# Fitting a minibinder to a LytTR regulator

How can a small helical protein grip a surface where oily side chains lie among charged and polar ones? This site on a LytTR family transcriptional regulator from Chitinophaga mixes all three across its strands and loops, and covering a polar group means taking away its water. All structures and outcomes here come from computation, so experiments might show different effects on binding.

Target sequence: MEQPIFIRTDGVLRKINFEEIAILEAARNYTKFLAKGYSLIARASLDATLKQMPEGRFLRISRMHAVSLSHVDVIGREEVIIAGESIPVSRKYYPEMLKQLRVIEAMTGSDKKDKEEMPEEE

Starting binder: SRELSEKLIRIFRELYEAAKATDSNKVKKKLLDLALEIIDKYEDELSEDVINILDRYIQAMARLIPFGQ

Structure prediction before any mutation:
Amino acid sequence: MEQPIFIRTDGVLRKINFEEIAILEAARNYTKFLAKGYSLIARASLDATLKQMPEGRFLRISRMHAVSLSHVDVIGREEVIIAGESIPVSRKYYPEMLKQLRVIEAMTGSDKKDKEEMPEEE
Amino acid sequence: SRELSEKLIRIFRELYEAAKATDSNKVKKKLLDLALEIIDKYEDELSEDVINILDRYIQAMARLIPFGQ
């Protein structure tokens, strides 16, 4: 259950439809809110902005960008593909990004009983 | 100052009009970035009322830039 979020701009509070926001982009002391077909901007740092966003909704991928997990198509070590755009991933962010994702994959070393399956695996 | 405030408001209006006039998203983005740089440089010299006016132009400029285009 998510509460409404507002940005303060031009002397008023404007509600944002965070489910429509694909990308948050730092721009000096502002944050751009990028949605398909429109953008908004707020006078707040990316860090401050992310603190107000619903937990688990946005993935920080660099000092400059966070991406909406509900809009992302591909997450790679060097880039994220979202709404047809390629957004660079900072290498120092990639390990932390993985901790926030639910990934269906072969067992990792931490969950696997350290065995190399014999070639006769099923 | 009052003279600085009036000058910046005029400049921001012109930046917005230029952003509306171009069909280049790259140019729209550059114009917005310039507006952000200017307000960042001068915000300590401006009243909150003036900053709110400039923020209105910044918001309008941001709304011109589609994402995914």
């Amino acid at each position: 259950m998510e509460q409404p979020i507002f940005i303060r701009t031009d002397g008023v509070l404007r509600k944002i439809n965070f489910e429509e926001i694909a990308i948050l982009e730092a721009a000096r002391n502002y944050t751009k809110f990028l949605a398909k077909g429109y953008s908004l901007i707020a006078r707040a740092s990316l860090d401050a902005t992310l603190k107000q966003m619903p937990e688990g909704r946005f993935l920080r991928i660099s000092r400059m960008h966070a991406v909406s997990l509900s809009h992302v198509d591909v997450i790679g070590r060097e880039e994220v593909i979202i709404a047809g755009e390629s957004i660079p991933v900072s290498r120092k962010y990639y390990p932390e990004m993985l901790k926030q994702l639910r990934v269906i994959e072969a067992m990792t070393g931490s969950d696997k009983k350290d065995k190399e399956e014999m070639p006769e695996e099923e | 100052s009052r003279e600085l405030s009036e000058k910046l408001i005029r400049i921001f209006r012109e930046l917005y009009e230029a952003a509306k006039a171009t069909d280049s998203n790259k140019v729209k983005k550059k114009l917005l970035d310039l507006a952000l740089e200017i307000i960042d440089k001068y915000e300590d010299e401006l009243s909150e009322d003036v900053i709110n006016i400039l923020d209105r132009y910044i918001q309008a400029m941001a709304r011109l830039i589609p994402f995914g285009q």

Each candidate is compared with the parent sequence, the best design so far, and a mutation is carried forward only if it improves on that parent.

## 1. Ile39→Leu

Binder Ile39, in helix 2, rests against target Tyr30. Can its isomer leucine do the same job?

The candidate scores below the parent sequence and has no reliably predicted pose. Branching may matter in these surroundings, but the contacts do not explain the result.

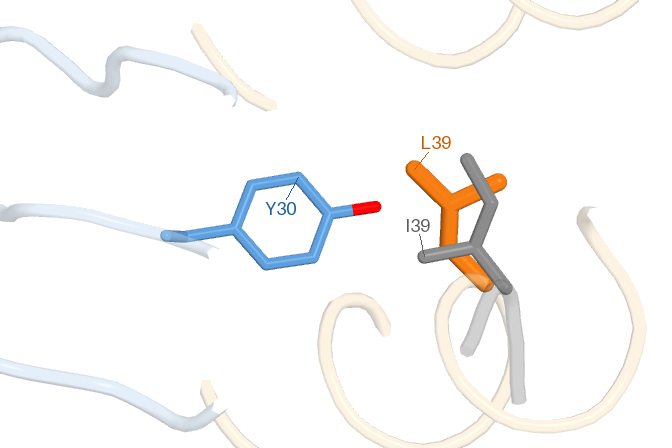
Ile39→Leu beside target Tyr30, with the old side chain gray, the new one orange and target residues blue. The close-ups each come from a single predicted structure, whose polar contacts are dashed; only those that persist from model to model count as bonds in the text.

## 2. Asp33→Asn

Binder Asp33, in helix 2, has no consistent partner on the target. What happens when asparagine removes its charge?

The predicted effect is neutral. Asn33 grazes target Lys32, and binder Ala62 gains a backbone hydrogen bond to target Ser39, apparently adding little.

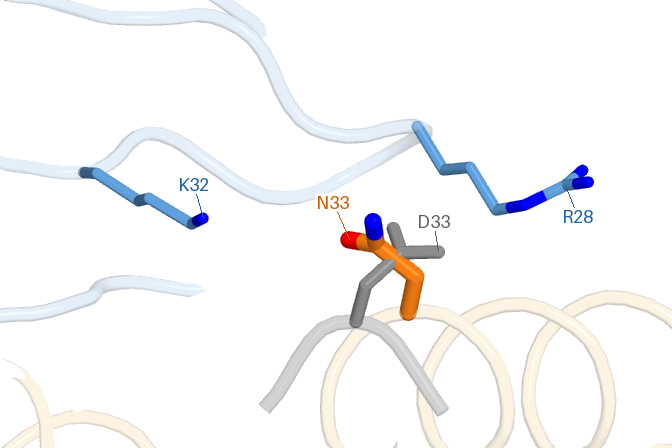
Asp33→Asn with target Arg28 and Lys32.

## 3. Leu32→Gln

In helix 2, binder Leu32 just brushes target Lys32. Does polar glutamine suit that neighbor better?

This candidate scores about level with its parent. Gln32 hydrogen-bonds to Lys32, while binder Arg63 loses contact with target Leu40. The new bond may merely replace one with water.

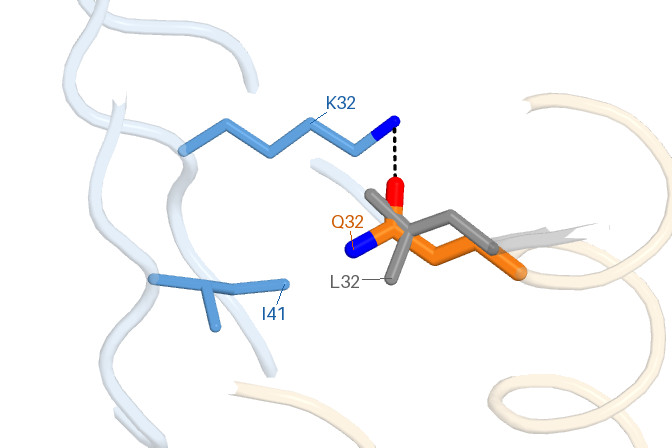
Leu32→Gln near target Lys32 and Ile41.

## 4. Leu32→Ala

Given its light contact with target Lys32, can binder Leu32 shrink to alanine?

The mutation is predicted to destabilize the complex, and no dependable pose emerges. Since glutamine is tolerated, size may matter more than oiliness here, perhaps to support the binder's own helices.

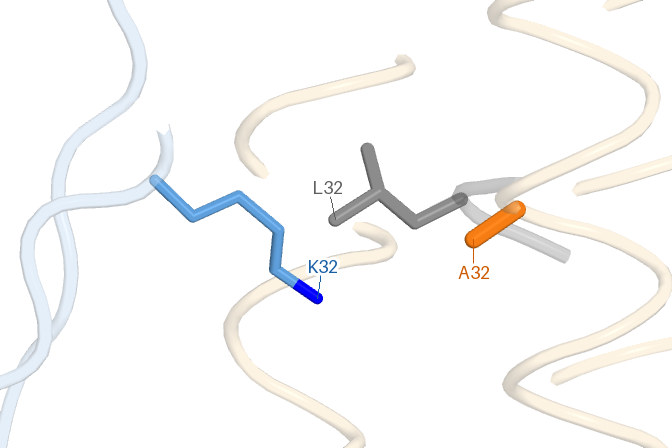
Leu32→Ala beside target Lys32.

## 5. Leu36→Glu

Binder Leu36, in helix 2, nestles against target Tyr30 and Ile41. How does glutamate fare there?

The predicted effect is negative, and the binder's placement becomes uncertain. A carboxylate probably loses water against these largely nonpolar side chains without adequate compensation.

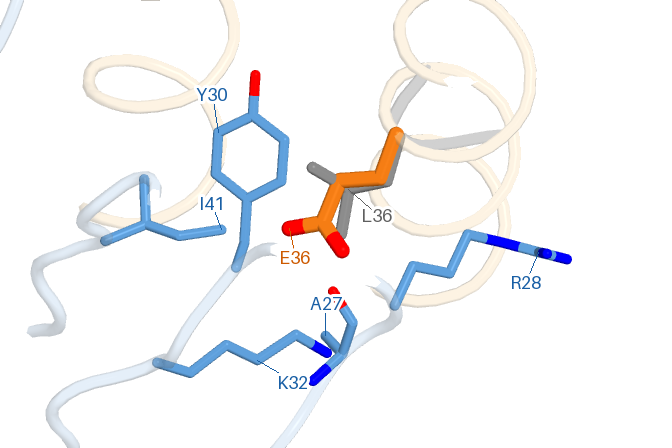
Leu36→Glu laid onto the parent's pose, with target Tyr30, Lys32 and Ile41.

## 6. Arg63→Ser

Binder Arg63, in helix 3, touches target Leu40 but sits near the like-charged target Arg14. Is serine a useful trade?

Predicted stability is essentially unchanged. Ser63 skims target Ser39, and binder Ile65 loses its backbone hydrogen bond to that residue. Relief from repulsion may offset the lost contacts.

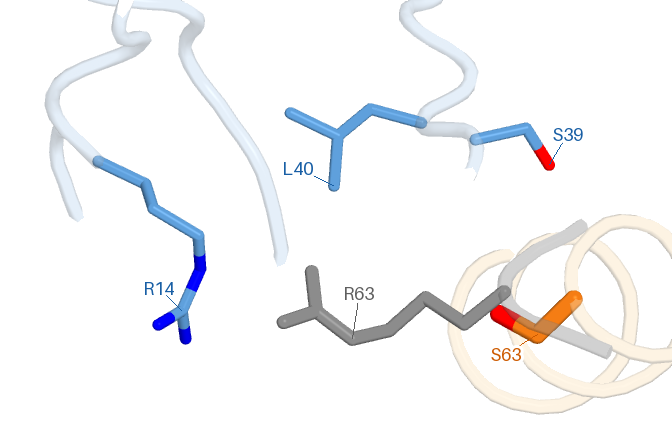
Arg63→Ser with target Arg14, Ser39 and Leu40.

## 7. Gly68→Asn

Gly68, in the binder's terminal loop, hardly reaches target Glu85. What does an asparagine side chain add?

The candidate scores much like the parent sequence. Asn68 leans on Glu85 and hydrogen-bonds to the backbone of target Ala83, but ordering a flexible tail may cost what these contacts provide.

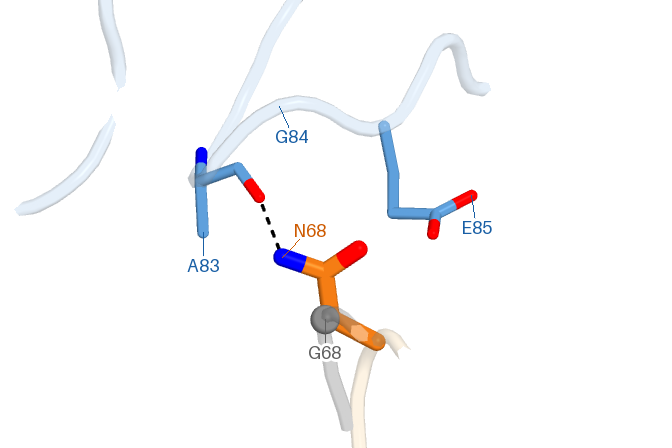
Gly68→Asn near target Ala83, Gly84 and Glu85.

## 8. Asp40→Ser

Binder Asp40, in helix 2, lies against target Arg28. Will uncharged serine serve?

The predicted effect is negligible. Ser40 still meets Arg28, suggesting that this contact needs no negative charge. Contacts shift elsewhere, including loss of the salt bridge from binder Arg56 to target Asp10.

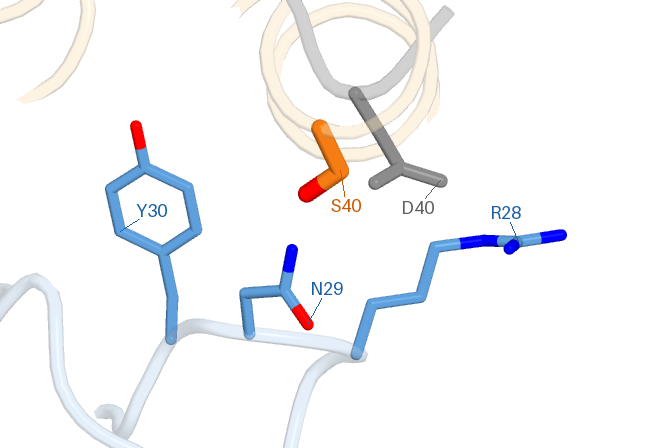
Asp40→Ser beside target Arg28, Asn29 and Tyr30.

## 9. Asp55→Met

Binder Asp55, in helix 3, touches and hydrogen-bonds to target Tyr30 and forms a salt bridge with target Arg43. What follows when methionine replaces it?

The mutation is predicted to stabilize the complex and enters the parent sequence. Met55 fits against target Asp10, Tyr30, Ile41 and Arg43. New hydrogen bonds link binder Asp40, Glu43 and Asn52 to target Asn29, Tyr30 and the Gly11 backbone, respectively, though some other contacts disappear. A flexible nonpolar chain likely fills this space without the cost of burying a charge.

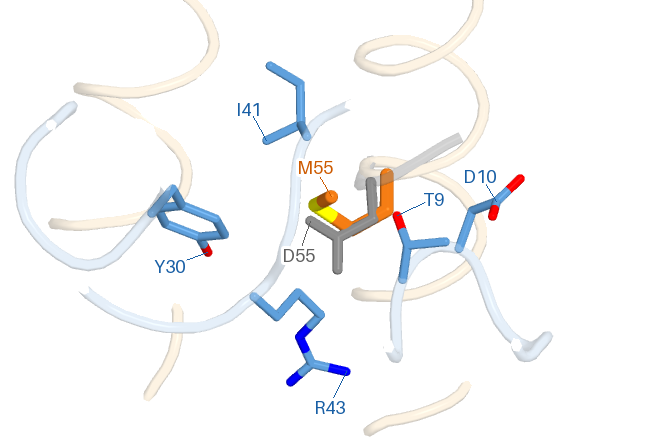
Asp55→Met among target Asp10, Tyr30, Ile41 and Arg43.

## 10. Asn52→Asp

Binder Asn52, in helix 3, touches target Asp10 and Gly11 and hydrogen-bonds to the latter's backbone. Does aspartate's charge matter here?

The two designs score about alike. Asp52 keeps these contacts, so shape may count more than charge. Elsewhere, binder Glu37 loses its salt bridge with target Arg28.

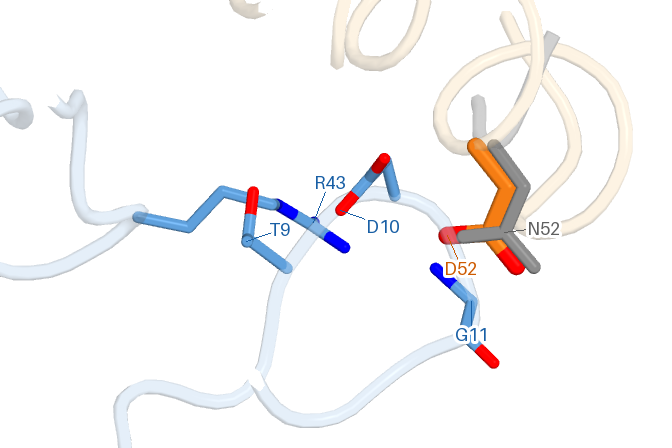
Asn52→Asp with target Asp10 and Gly11.

## 11. Asp40→Glu

Binder Asp40 now touches target Arg28 and hydrogen-bonds to target Asn29. What does glutamate's longer reach change?

The predicted effect is again neutral. Glu40 keeps both partners and adds a salt bridge with Arg28, while binder Asp33 loses one with target Lys32. The changes may cancel.

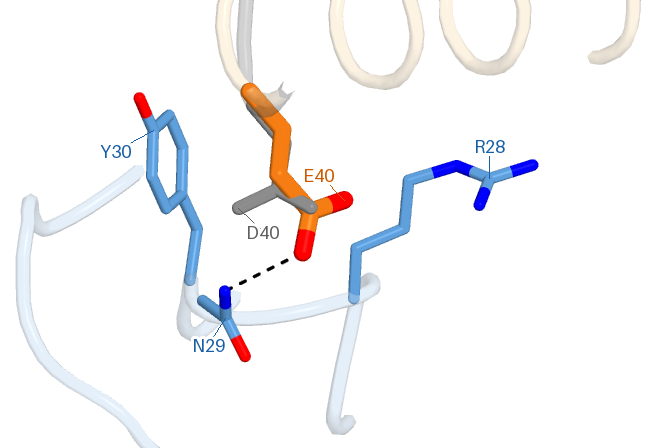
Asp40→Glu near target Arg28, Asn29 and Tyr30.

## 12. Ile58→Lys

In helix 3, binder Ile58 presses against target Ile41. Can lysine's long chain take its place?

The candidate scores far below the parent sequence, with no trustworthy pose. Lysine probably brings a charge into nonpolar packing, disturbing the interface, the binder's fold or both.

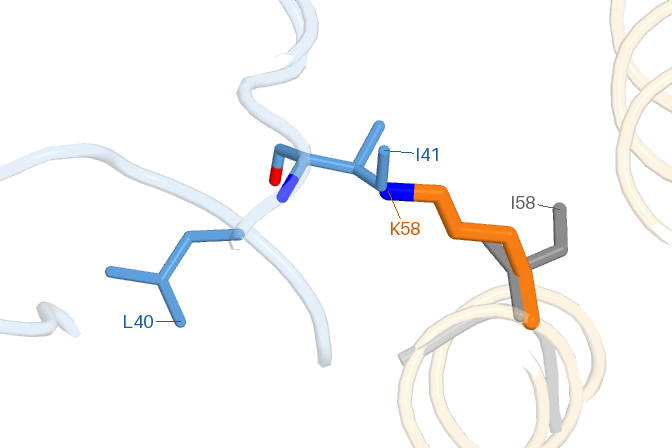
Ile58→Lys laid onto the parent's pose, with target Leu40 and Ile41.

## 13. Ala62→Phe

Binder Ala62, also in helix 3, meets target Ile41 with just a methyl group. Is there room for phenylalanine?

The predicted effect is positive, and Phe62 joins Met55 in the parent sequence. Its ring spreads over target Lys32, Leu34, Ser39, Leu40 and Ile41, likely covering strand surface that alanine leaves open. Binder Leu32 gains contact with Ile41 as binder Ile58 loses it.

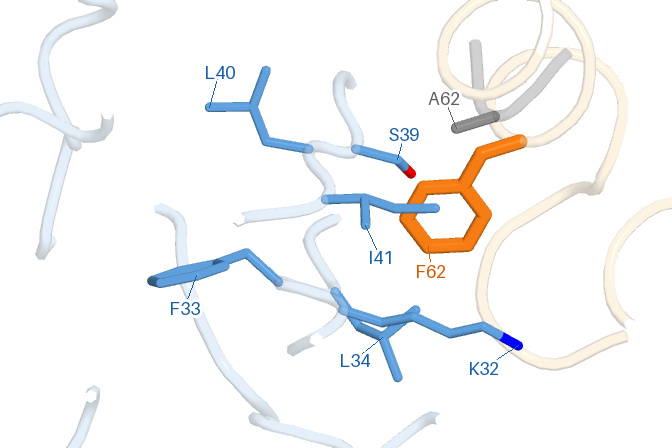
Ala62→Phe among target Lys32, Leu34, Ser39, Leu40 and Ile41.

## 14. Ile39→Leu

Binder Ile39 still rests on target Tyr30. How does leucine fare with Met55 and Phe62 present?

This time it scores above the parent sequence and is kept. Leu39 retains the Tyr30 contact, while binder Asp40 gains packing and a backbone hydrogen bond with that tyrosine and Met55 stops touching it. The intervening mutations may have reshaped the fit to suit leucine, although neither is tested alone with it.

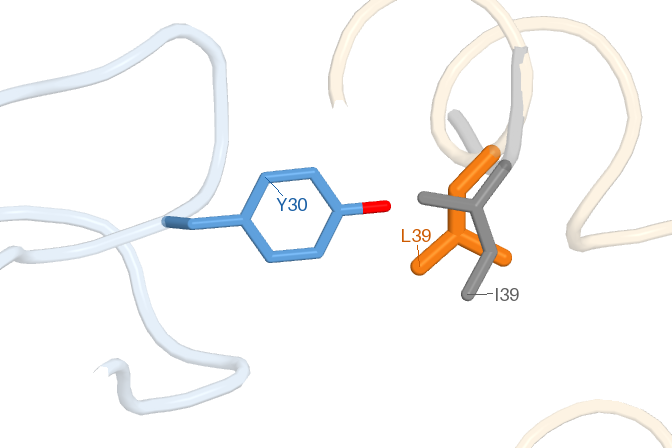
Ile39→Leu beside target Tyr30.

## 15. Glu43→Arg

Binder Glu43, in helix 2, hydrogen-bonds to target Tyr30 and forms a salt bridge with the target's Arg43. What does reversing its charge do?

The reversal is predicted to destabilize the complex. The new arginine only grazes target Asn29 and Tyr30. Losing both polar links, and placing like charges near each other, probably accounts for this.

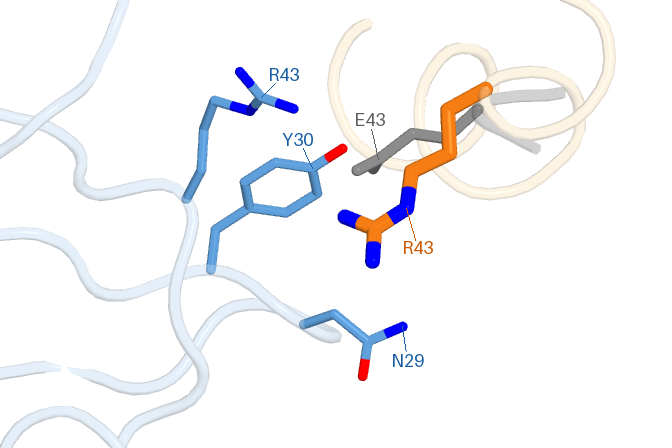
Binder Glu43→Arg with target Asn29, Tyr30 and Arg43.

## 16. Phe67→Ile

Phe67, in the binder's terminal loop, lies across target Leu34, Ala35, Lys36 and Ala83. How does isoleucine, also nonpolar, compare?

It scores below the parent sequence. Ile67 makes only glancing contact with target Ala35, Gly37, Tyr38 and Ser39, suggesting that a compact, branched chain cannot span the patch the ring covers.

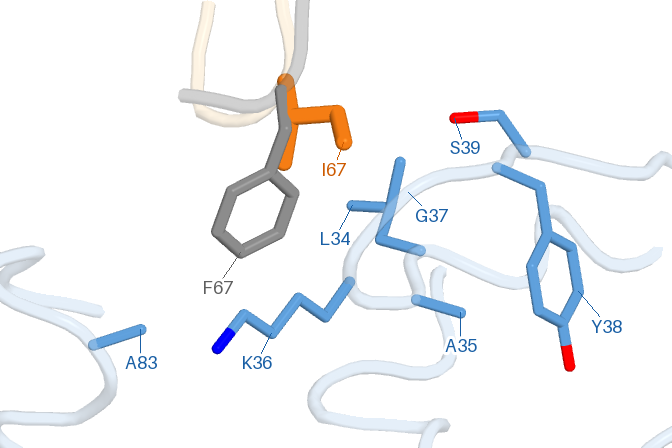
Phe67→Ile near target Leu34, Ala35, Lys36 and Ala83.

## What the predictions favor

The best design carries Asp55→Met, Ala62→Phe and Ile39→Leu. It scores far above the start and has a confidently predicted interface.

Final binder: SRELSEKLIRIFRELYEAAKATDSNKVKKKLLDLALEILDKYEDELSEDVINILMRYIQAMFRLIPFGQ

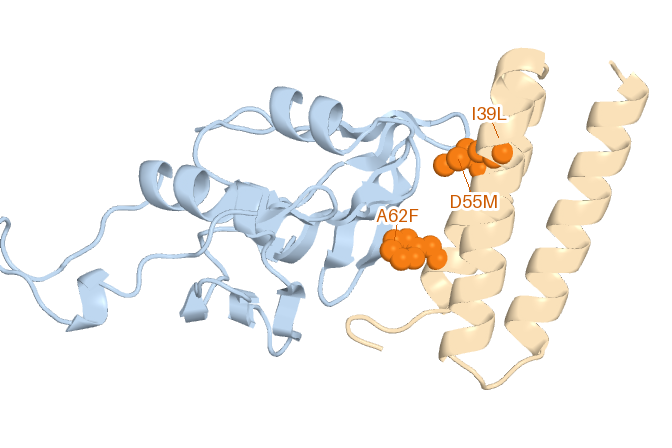
The final complex, with the target pale blue, the binder pale orange and the mutated side chains as orange spheres.

The predictions favor a nonpolar center. Binder Leu36 and Leu39 cover target Tyr30, flexible Met55 lies against target Asp10 and Arg43, and the broad rings of Phe62 and Phe67 cover the surface around target Leu34.

Around that center, they favor acidic partners for the target's arginines: binder Asp33 and Glu37 for Arg28, and binder Glu43 and Glu48 for Arg43. Binder Asn52, Arg56 and Gln59 hydrogen-bond to the target's backbone. Of these polar positions, only 43 is shown by mutation to matter, and extra polar contacts at binder positions 32, 40 and 68 bring no clear gain.

They disfavor charged replacements for binder Leu36 and Ile58, arginine at 43, and trimming Leu32 or Phe67. At binder position 39, leucine is favored in the design carrying Met55 and Phe62 but not in the start, so that choice depends on the surrounding packing.